The binder covers the exposed face of a β-sheet, its flanking loops and the edges of nearby helices, a surface where aromatic rings lie among arginines and lysines. This surface belongs to our target, a LAGLIDADG homing endonuclease domain-containing protein from the Patescibacteria group.

Target sequence: MLYEGSTLMLSPDYIVGLVDGEGSFTAYVRDPDKGGKTKRRVYVEPRFYIKLIEKDKDILYKLKDYFRCGSIYFQRDKRPNHQQCYRYEVFNWGDLQKIIIPFFSKHRLRFVSKKKDFQIFCDIMERLQKGEHKTIQGLKNLRQIKAKMH

The 93-residue minibinder lays its fourth strand alongside a target strand and rests its helix beside them.

Starting sequence: GDELLDELAVPLDTKPAFGDDVVAGIATIRRMEEPNEFQIDFHFRLPDGDVLPFRSDVDLVRPVLATMEAAIQREYNELIPRIRKDIAEHAAR

Structure prediction before any mutation:
């Protein structure tokens, strides 16, 4: 008899493999020396995301169901002959710290480049927790660390 | 105004295209890393309380209020068919 009333969840191993191949851990860090008089409210934007073509977007909904955080949005691509994409993205600092980072700390990534980017991402998030983004020197230090990401 | 802006958030008039299918819409445009690169995030609140987000990128040589508002309106108009599609899929889900 088939089980009813539940949706099969992705396994941790599947998620690790998917993120090894398709995931990104990144951050935007504003250059404190290149600001006009109008300053952006947010100077550091850490993000975890996966971008897939439209026909594969159901996997993104399963990721959102698994992590119980993040957003899935259409990303318009104006380039001719490019497939349209959706993105699953987590940018809330709390969700990154309490959900995303612990998951990949427990379920280890295997690609050397992705592991390095994840380690740098964790370093950035720790420094944000300590408030390093709130000073000009802290922003300069964060930019140097971000520059080590692939 | 003549002031260059790095960021702007404006409400959208969603009634003409969506009537009561969208409760509210907001667009936020902000500068990105490449020269003249800006990103617009659209958020549409539906009657069930869920929010559908959309993203588009634009180039703005002179990012003042008027050019940012024009870019937002143009990109919103271009997205209307996709927004309708995603609203319909959301209701079926």
């Amino acid at each position: 008899m088939l089980y009813e009333g539940s949706t099969l969840m992705l396994s941790p191993d599947y998620i690790v493999g998917l993120v090894d191949g398709e995931g990104s851990f990144t951050a935007y860090v504003r250059d404190p020396d290149k600001g006009g008089k109008t300053k952006r409210r947010v100077y550091v934007e850490p993000r975890f995301y996966i971008k897939l073509i439209e026909k594969d977007k159901d996997i993104l909904y399963k990721l959102k169901d698994y992590f119980r955080c993040g957003s899935i949005y259409f990303q318009r691509d104006k380039r001719p002959n490019h497939q349209q994409c959706y993105r699953y993205e987590v940018f809330n600092w709390g969700d990154l710290q309490k959900i995303i980072i612990p998951f990949f700390s427990k379920h280890r990534l295997r690609f050397v480049s992705k592991k390095k980017d994840f380690q740098i991402f964790c370093d950035i998030m720790e420094r944000l927790q300590k408030g390093e983004h709130k000073t000009i020197q802290g922003l300069k230090n964060l930019r140097q660390i971000k520059a080590k990401m692939h | 105004g003549d002031e260059l802006l790095d960021e702007l958030a404006v409400p959208l008039d969603t009634k003409p295209a969506f009537g009561d299918d969208v409760v509210a819409g907001i667009a936020t445009i902000r500068r990105m890393e490449e020269p003249n690169e800006f990103q617009i995030d659209f958020h549409f609140r539906l009657p069930d309380g869920d929010v559908l987000p959309f993203r588009s990128d634009v180039d703005l040589v002179r990012p003042v209020l008027a050019t940012m508002e024009a870019a937002i309106q143009r990109e919103y108009n271009e997205l209307i068919p996709r927004i309708r599609k995603d609203i319909a899929e959301h209701a079926a889900r």

Every structure and every effect on binding here comes from computation, not experiment. Each mutant carries substitutions in the binder and is compared with the parent sequence, the best design so far.

Problem: Can you say whether the binder attaches better after Glu33Arg/Glu75Gln?

Solution: No, it is predicted to attach far less well. In the parent sequence, loop residue Glu33 touches target Tyr28 and pairs with target Lys146, while helix residue Glu75 pairs with target Arg76 and Lys78. The mutant cannot be placed reliably, plausibly because it loses two acids facing a basic surface.

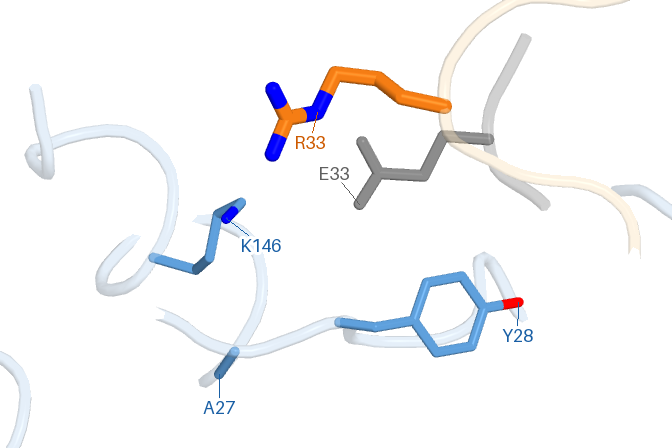
Glu33Arg near target Tyr28 and Lys146, with the old side chain gray, the new one orange and target residues blue. Each close-up shows one of several predicted models, with close polar atoms joined by dashes; the discussion ignores those that don't recur across predictions.

Problem: If Arg31Gln/Glu33Trp were the only difference from the parent sequence, would binding remain the same?

Solution: Yes, predicted binding is about the same, so the parent sequence stays. On the second strand, Gln31 keeps the backbone hydrogen bond to target Arg40 and adds a bond to target Arg30. Trp33 gives up the salt bridge but lies against target Tyr28 and Glu45, so gains may offset losses.

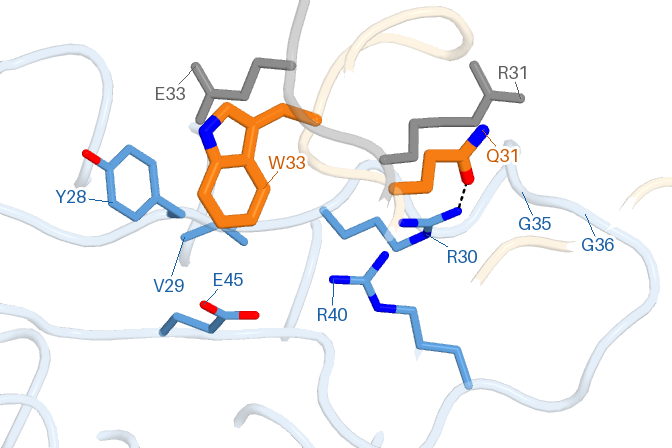
Arg31Gln/Glu33Trp with target Tyr28, Arg30, Arg40 and Glu45.

Problem: Is this binder improved by Phe54Tyr/Val58Gln?

Solution: It appears not; modelled binding worsens greatly, and no dependable complex emerges. On the fourth strand, Phe54 rests against target Phe74 and Val58 grazes target Lys78. Added polarity may disturb this strand's packing, though either substitution could be responsible.

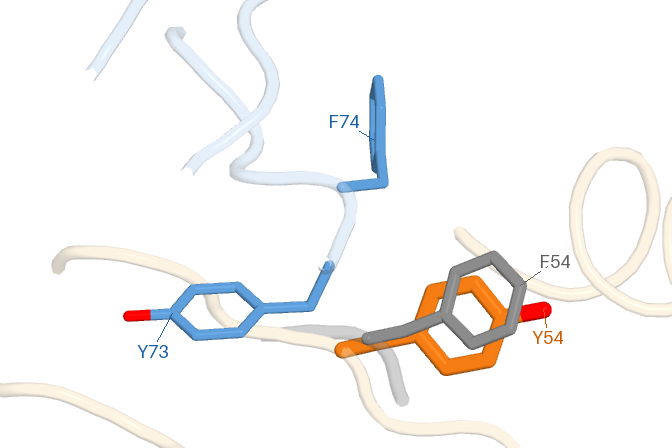
Phe54Tyr with target Tyr73 and Phe74.

Problem: If you tried Arg30Gln/Pro53Lys, what would you anticipate for binding?

Solution: An improvement is predicted, and this mutant becomes the parent sequence. The binder's second-strand Arg30 pairs with target Glu45 but crowds the positive target Arg40 and Arg47; Gln30 makes no lasting contact and may relieve that repulsion. On the fourth strand, Lys53 keeps proline's contact with target Tyr73 and hydrogen-bonds to target Ser71. Unlike proline, it has a backbone NH, and a backbone hydrogen bond to target Phe74 appears. The two contributions cannot be separated.

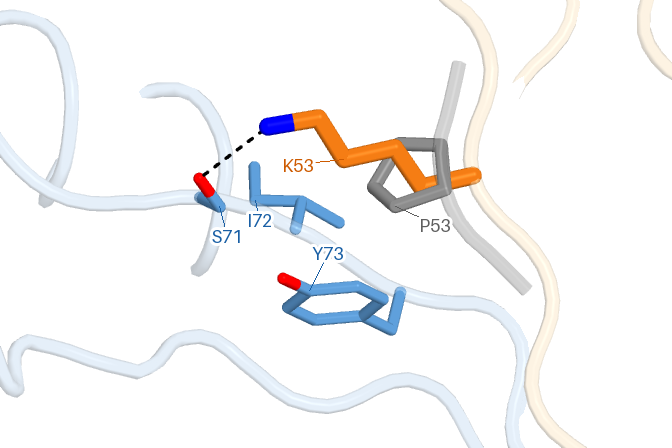
Pro53Lys with target Ser71, Ile72 and Tyr73.

Problem: Does the Ser56Asn/Arg93Tyr mutant hold onto the target as well as before?

Solution: No, its computed hold is far weaker and its position uncertain. Ser56, on the fourth strand, sits against target Arg76, and terminal Arg93 pairs with target Asp58 near target Lys57. Crowding the strand or losing that salt bridge could explain it.

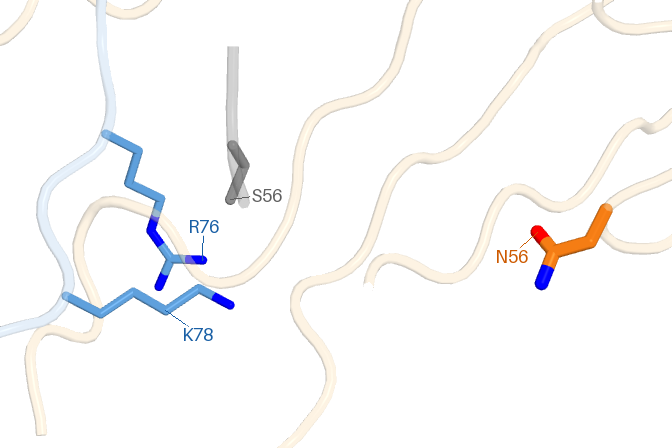
Ser56Asn, overlaid on the parent pose, with target Arg76 and Lys78.

Problem: Would you say the binder attaches better after Glu75Trp/Asp86Phe?

Solution: No, predicted attachment is much poorer, with no trustworthy arrangement. On the helix, Glu75 pairs with target Arg76 and Lys78, while Asp86 pairs with target Lys57 and hydrogen-bonds to target Tyr86. Bulky aromatics cannot replace those salt bridges, a likely cost.

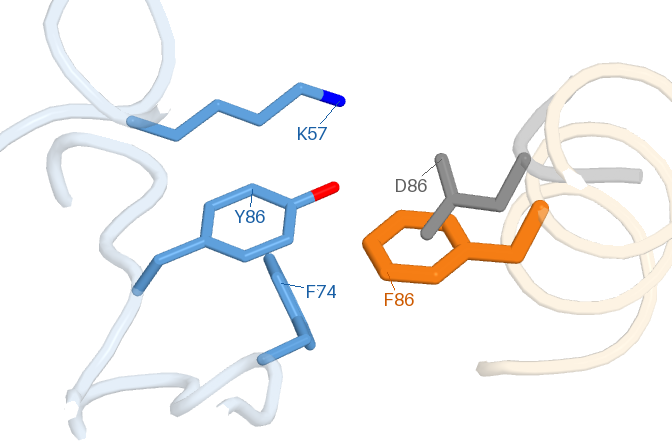
Asp86Phe with target Lys57, Phe74 and Tyr86.

Problem: With Glu78Asp/Lys85Arg as the only difference, would binding remain the same?

Solution: Yes, roughly, by prediction, and the parent sequence stays. Both helix positions keep their charges and salt bridges, Asp78 with target Arg76 and Arg85 with target Glu54. Exact side-chain length seems to matter little here.

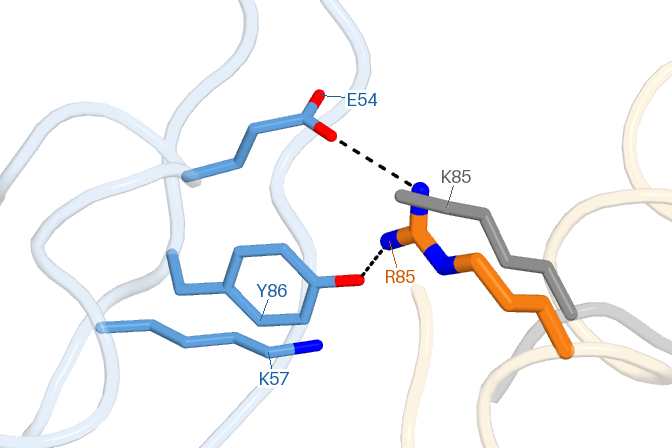
Lys85Arg with target Glu54, Lys57 and Tyr86.

Problem: Does Glu33Phe/Lys53Ile improve the binder?

Solution: It appears not; predicted binding worsens. Phe33 still touches target Tyr28. Ile53 keeps the backbone bond to target Phe74 and the packing against target Tyr73, but loses target Ser71, and binder Met32 leaves target Arg40. Losing two polar side chains may matter, but the contacts do not settle the cause.

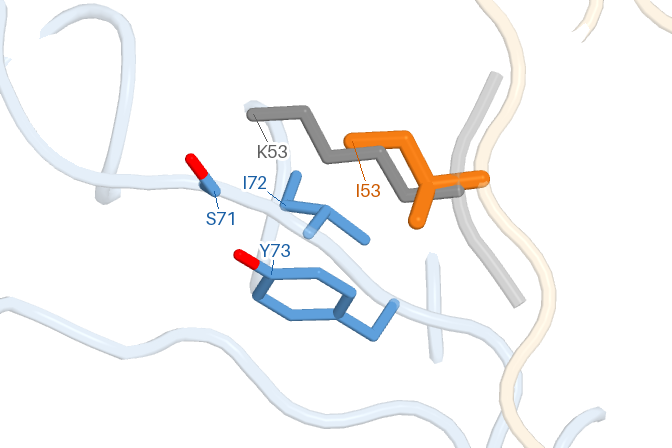
Lys53Ile with target Ser71, Ile72 and Tyr73.

Problem: Does the Asp41Ile/Arg93Asn mutant hold on as well as before?

Solution: No, its predicted hold is far weaker, and no reliable placement is found. Third-strand Asp41 only brushes target Tyr73, while Arg93 pairs with target Asp58. Losing that terminal salt bridge may hurt, or position 41 may need its small acid.

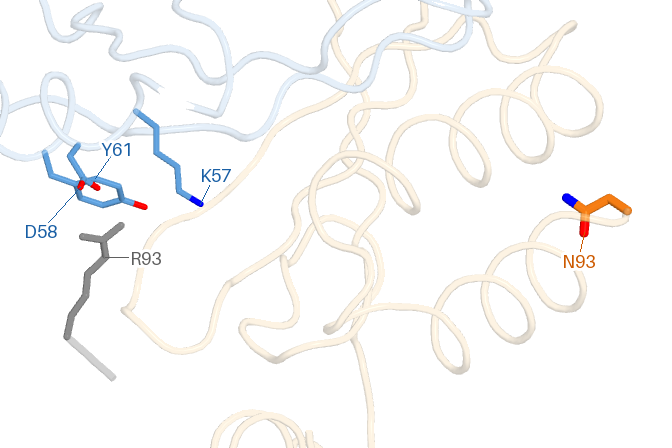
Arg93Asn, overlaid on the parent pose, with target Lys57, Asp58 and Tyr61.

Problem: What outcome would you anticipate from Phe54Val/Lys85Met?

Solution: Essentially no change in modelled binding, so neither substitution is kept. Val54 still reaches target Phe74, suggesting that a ring is unnecessary, while Met85 loses the salt bridge to target Glu54. New pairs, binder Glu33 with target Lys146 and binder Lys53 with target Glu89, may compensate, even as Lys53 leaves target Ser71.

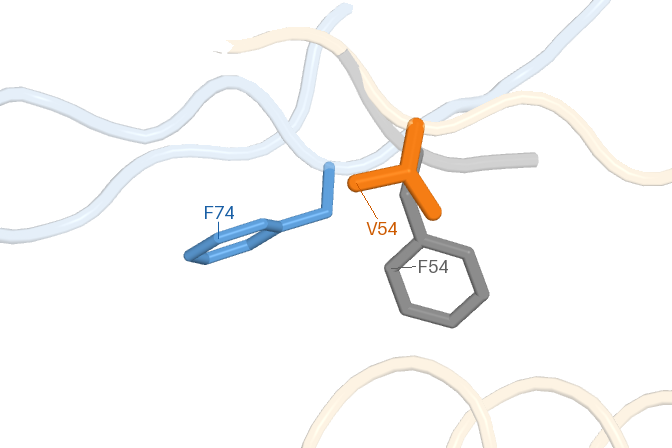
Phe54Val with target Phe74.

Problem: Can you say whether the binder attaches better after Arg55His/Arg82Val?

Solution: No, it is predicted to attach less well. On the fourth strand, His55 keeps the backbone bonds to target Phe74 and Arg76 but loses arginine's salt bridge to target Glu89 and contact with target Gln75, probably for lack of reach. On the helix, Val82 still touches target Phe74 but no longer bonds to target Glu54 and Tyr86. This mutant alone cannot show which loss matters.

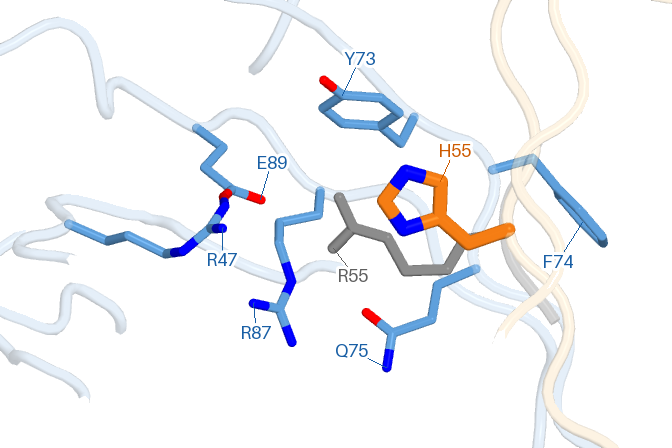
Arg55His with target Tyr73, Phe74, Gln75 and Glu89.

Problem: If Arg82Gln/Asp86Asn were the only difference, would binding remain the same?

Solution: No, computed binding increases, and this becomes the parent sequence. Gln82 stays against target Phe74 and Asn86 keeps its hydrogen bond to target Tyr86, although the salt bridges to target Glu54 and Lys57 go. Elsewhere, binder Met32, Glu33 and Asp41 gain contacts with target Tyr28, Lys146 and Tyr73, respectively. Together, the neutral amides may let the binder settle more favorably.

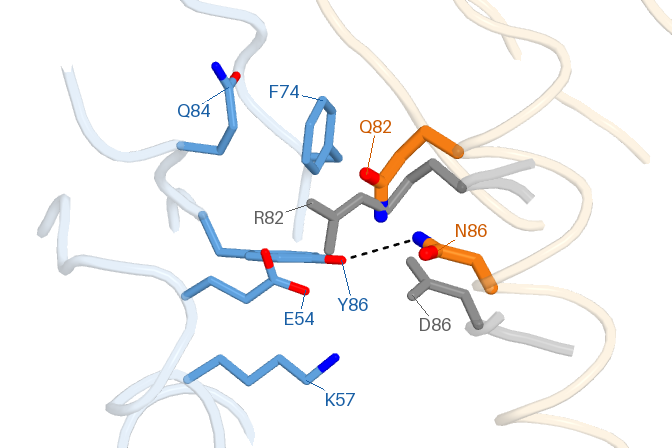
Arg82Gln/Asp86Asn with target Glu54, Lys57, Phe74 and Tyr86.

Problem: Is the binder improved by Leu4Glu/Gln39Glu?

Solution: It appears not; predicted binding falls sharply, leaving the complex undefined. Loop residue Leu4 shares a backbone hydrogen bond with target Lys37, and third-strand Gln39 skims target Arg47. Glutamate could preserve both, so these contacts do not explain the result.

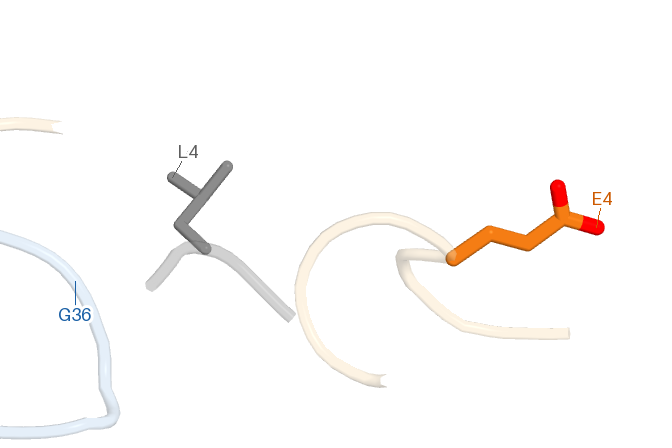
Leu4Glu, overlaid on the parent pose, with target Gly36.

Problem: If you tried Met32Gln/Asp41Met, what would you expect?

Solution: A large decline in modelled binding, with no secure placement. Loop residue Met32 lies against target Tyr28, and Asp41 against target Tyr73. Polar glutamine may suit the first ring less well, and methionine may crowd the second.

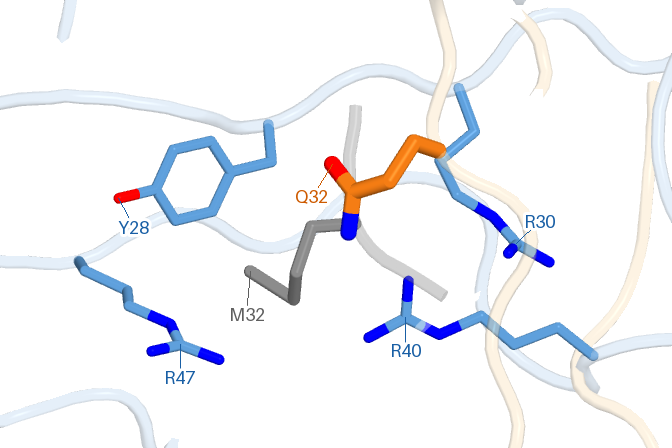
Met32Gln, overlaid on the parent pose, with target Tyr28, Arg30, Arg40 and Arg47.

Problem: Does the Arg31Leu/Gln82Met mutant still hold on as well?

Solution: No, it is predicted to hold far less well, in no clear orientation. Arg31 makes a backbone hydrogen bond to target Arg30 and touches target Gly35, while Gln82 meets target Phe74. Both positions have accepted arginine and glutamine, so one or both may prefer polar side chains.

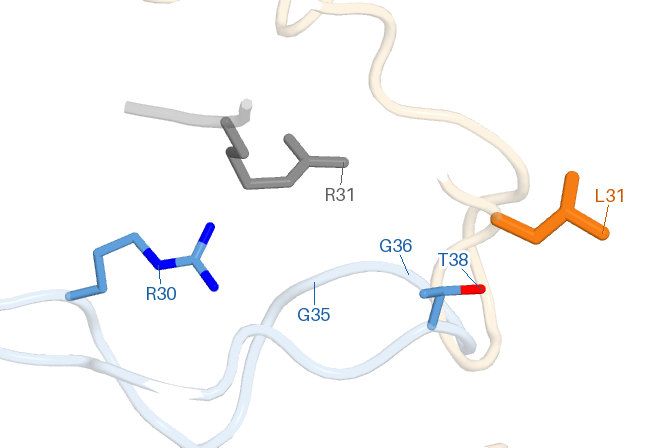
Arg31Leu, overlaid on the parent pose, with target Arg30 and Gly35.

Problem: Would you say attachment is better after Asp41Leu/Glu89Tyr?

Solution: No, computed attachment is much worse, and the geometry is unreliable. Asp41 contacts target Tyr73, and the binder's helix residue Glu89 pairs with target Lys57, though close to the acidic target Glu54. Losing that pair may hurt. Every hydrophobic replacement of Asp41 has also accompanied a large decline, but never as a lone substitution.

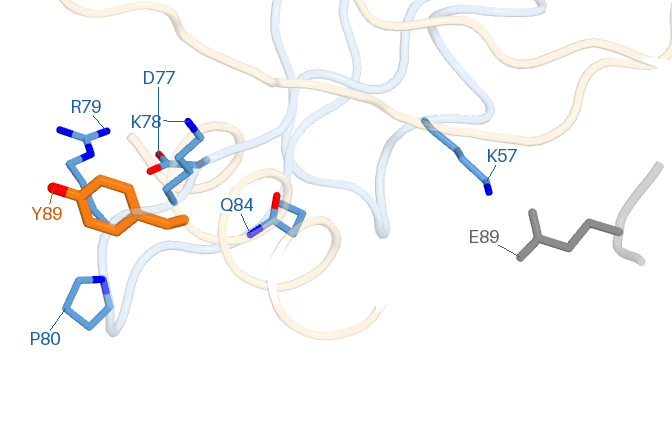
Glu89Tyr, overlaid on the parent pose, with target Lys57, Arg79 and Gln84.

Problem: With Glu7Gln/Gln82Arg as the sole difference, would binding remain the same?

Solution: No, predicted binding decreases. Position 7, on the first strand, hardly meets the target either way. Arg82 regains its salt bridge to target Glu54, but binder Met32 and Asp41 lose target Tyr28 and Tyr73. This suggests that a local charge pair can cost packing elsewhere.

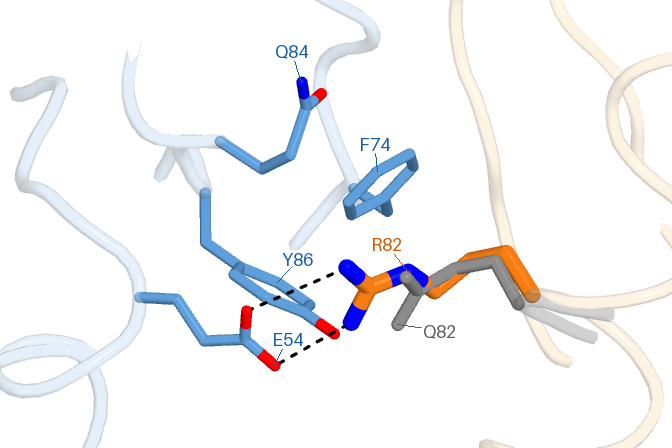
Gln82Arg with target Glu54, Phe74 and Tyr86.

Problem: Is this binder improved by Glu3Lys/Glu75Lys?

Solution: It appears not; modelled binding worsens greatly, with no convincing complex. Loop residue Glu3 has no persistent target contact, whereas Glu75 pairs with target Arg76 and Lys78. Lysine there probably repels both, consistent with the large decline in every mutant lacking this acid.

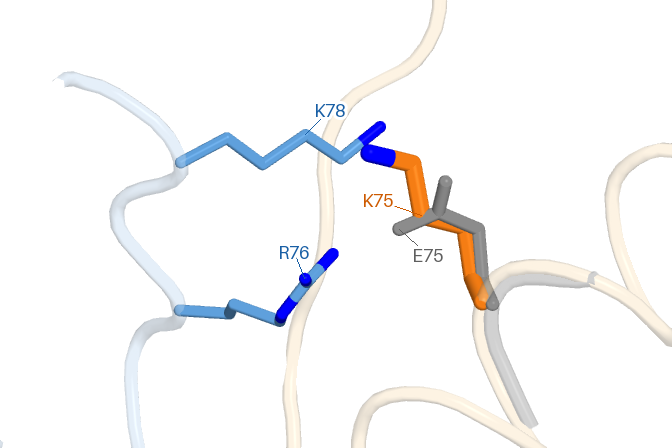
Glu75Lys, overlaid on the parent pose, with target Arg76 and Lys78.

The best design carries Arg30Gln/Pro53Lys/Arg82Gln/Asp86Asn. It is predicted to bind far better than the starting design, with a confidently modelled interface.

Final sequence: GDELLDELAVPLDTKPAFGDDVVAGIATIQRMEEPNEFQIDFHFRLPDGDVLKFRSDVDLVRPVLATMEAAIQREYNELIPQIRKNIAEHAAR

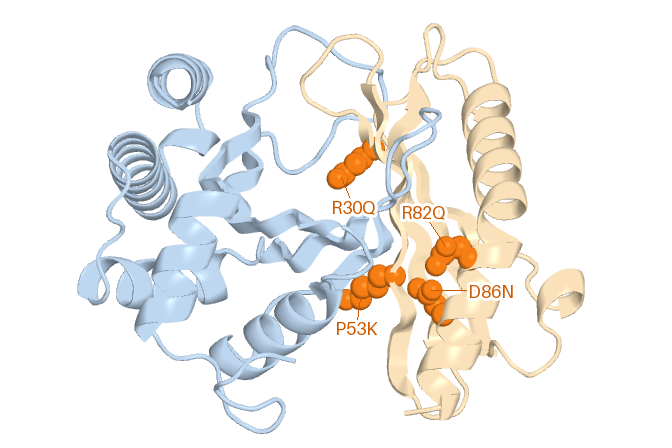
The final complex, with the target pale blue, the binder pale orange and side chains that differ from the start as orange spheres.

What does this target want? Because substitutions come in pairs, lessons about single positions remain inferences. The predictions favor a binder strand whose backbone pairs with target Phe74 and Arg76, carrying lysine at 53, a nonpolar residue at 54 and arginine at 55 to reach target Glu89. On the helix, they favor acids at 75 and 78 facing the target's Arg76 and Lys78 loop, Leu79 against target Phe74, and neutral amides at 82 and 86. Binder Met32 and Glu33 cover target Tyr28, and Asp41 meets target Tyr73, while position 85 tolerates change.

The predictions argue against removing the acid at binder position 75, placing proline at 53 or hydrophobic residues at 41 and 82, and pointing positive charge from position 30 into the target's arginines.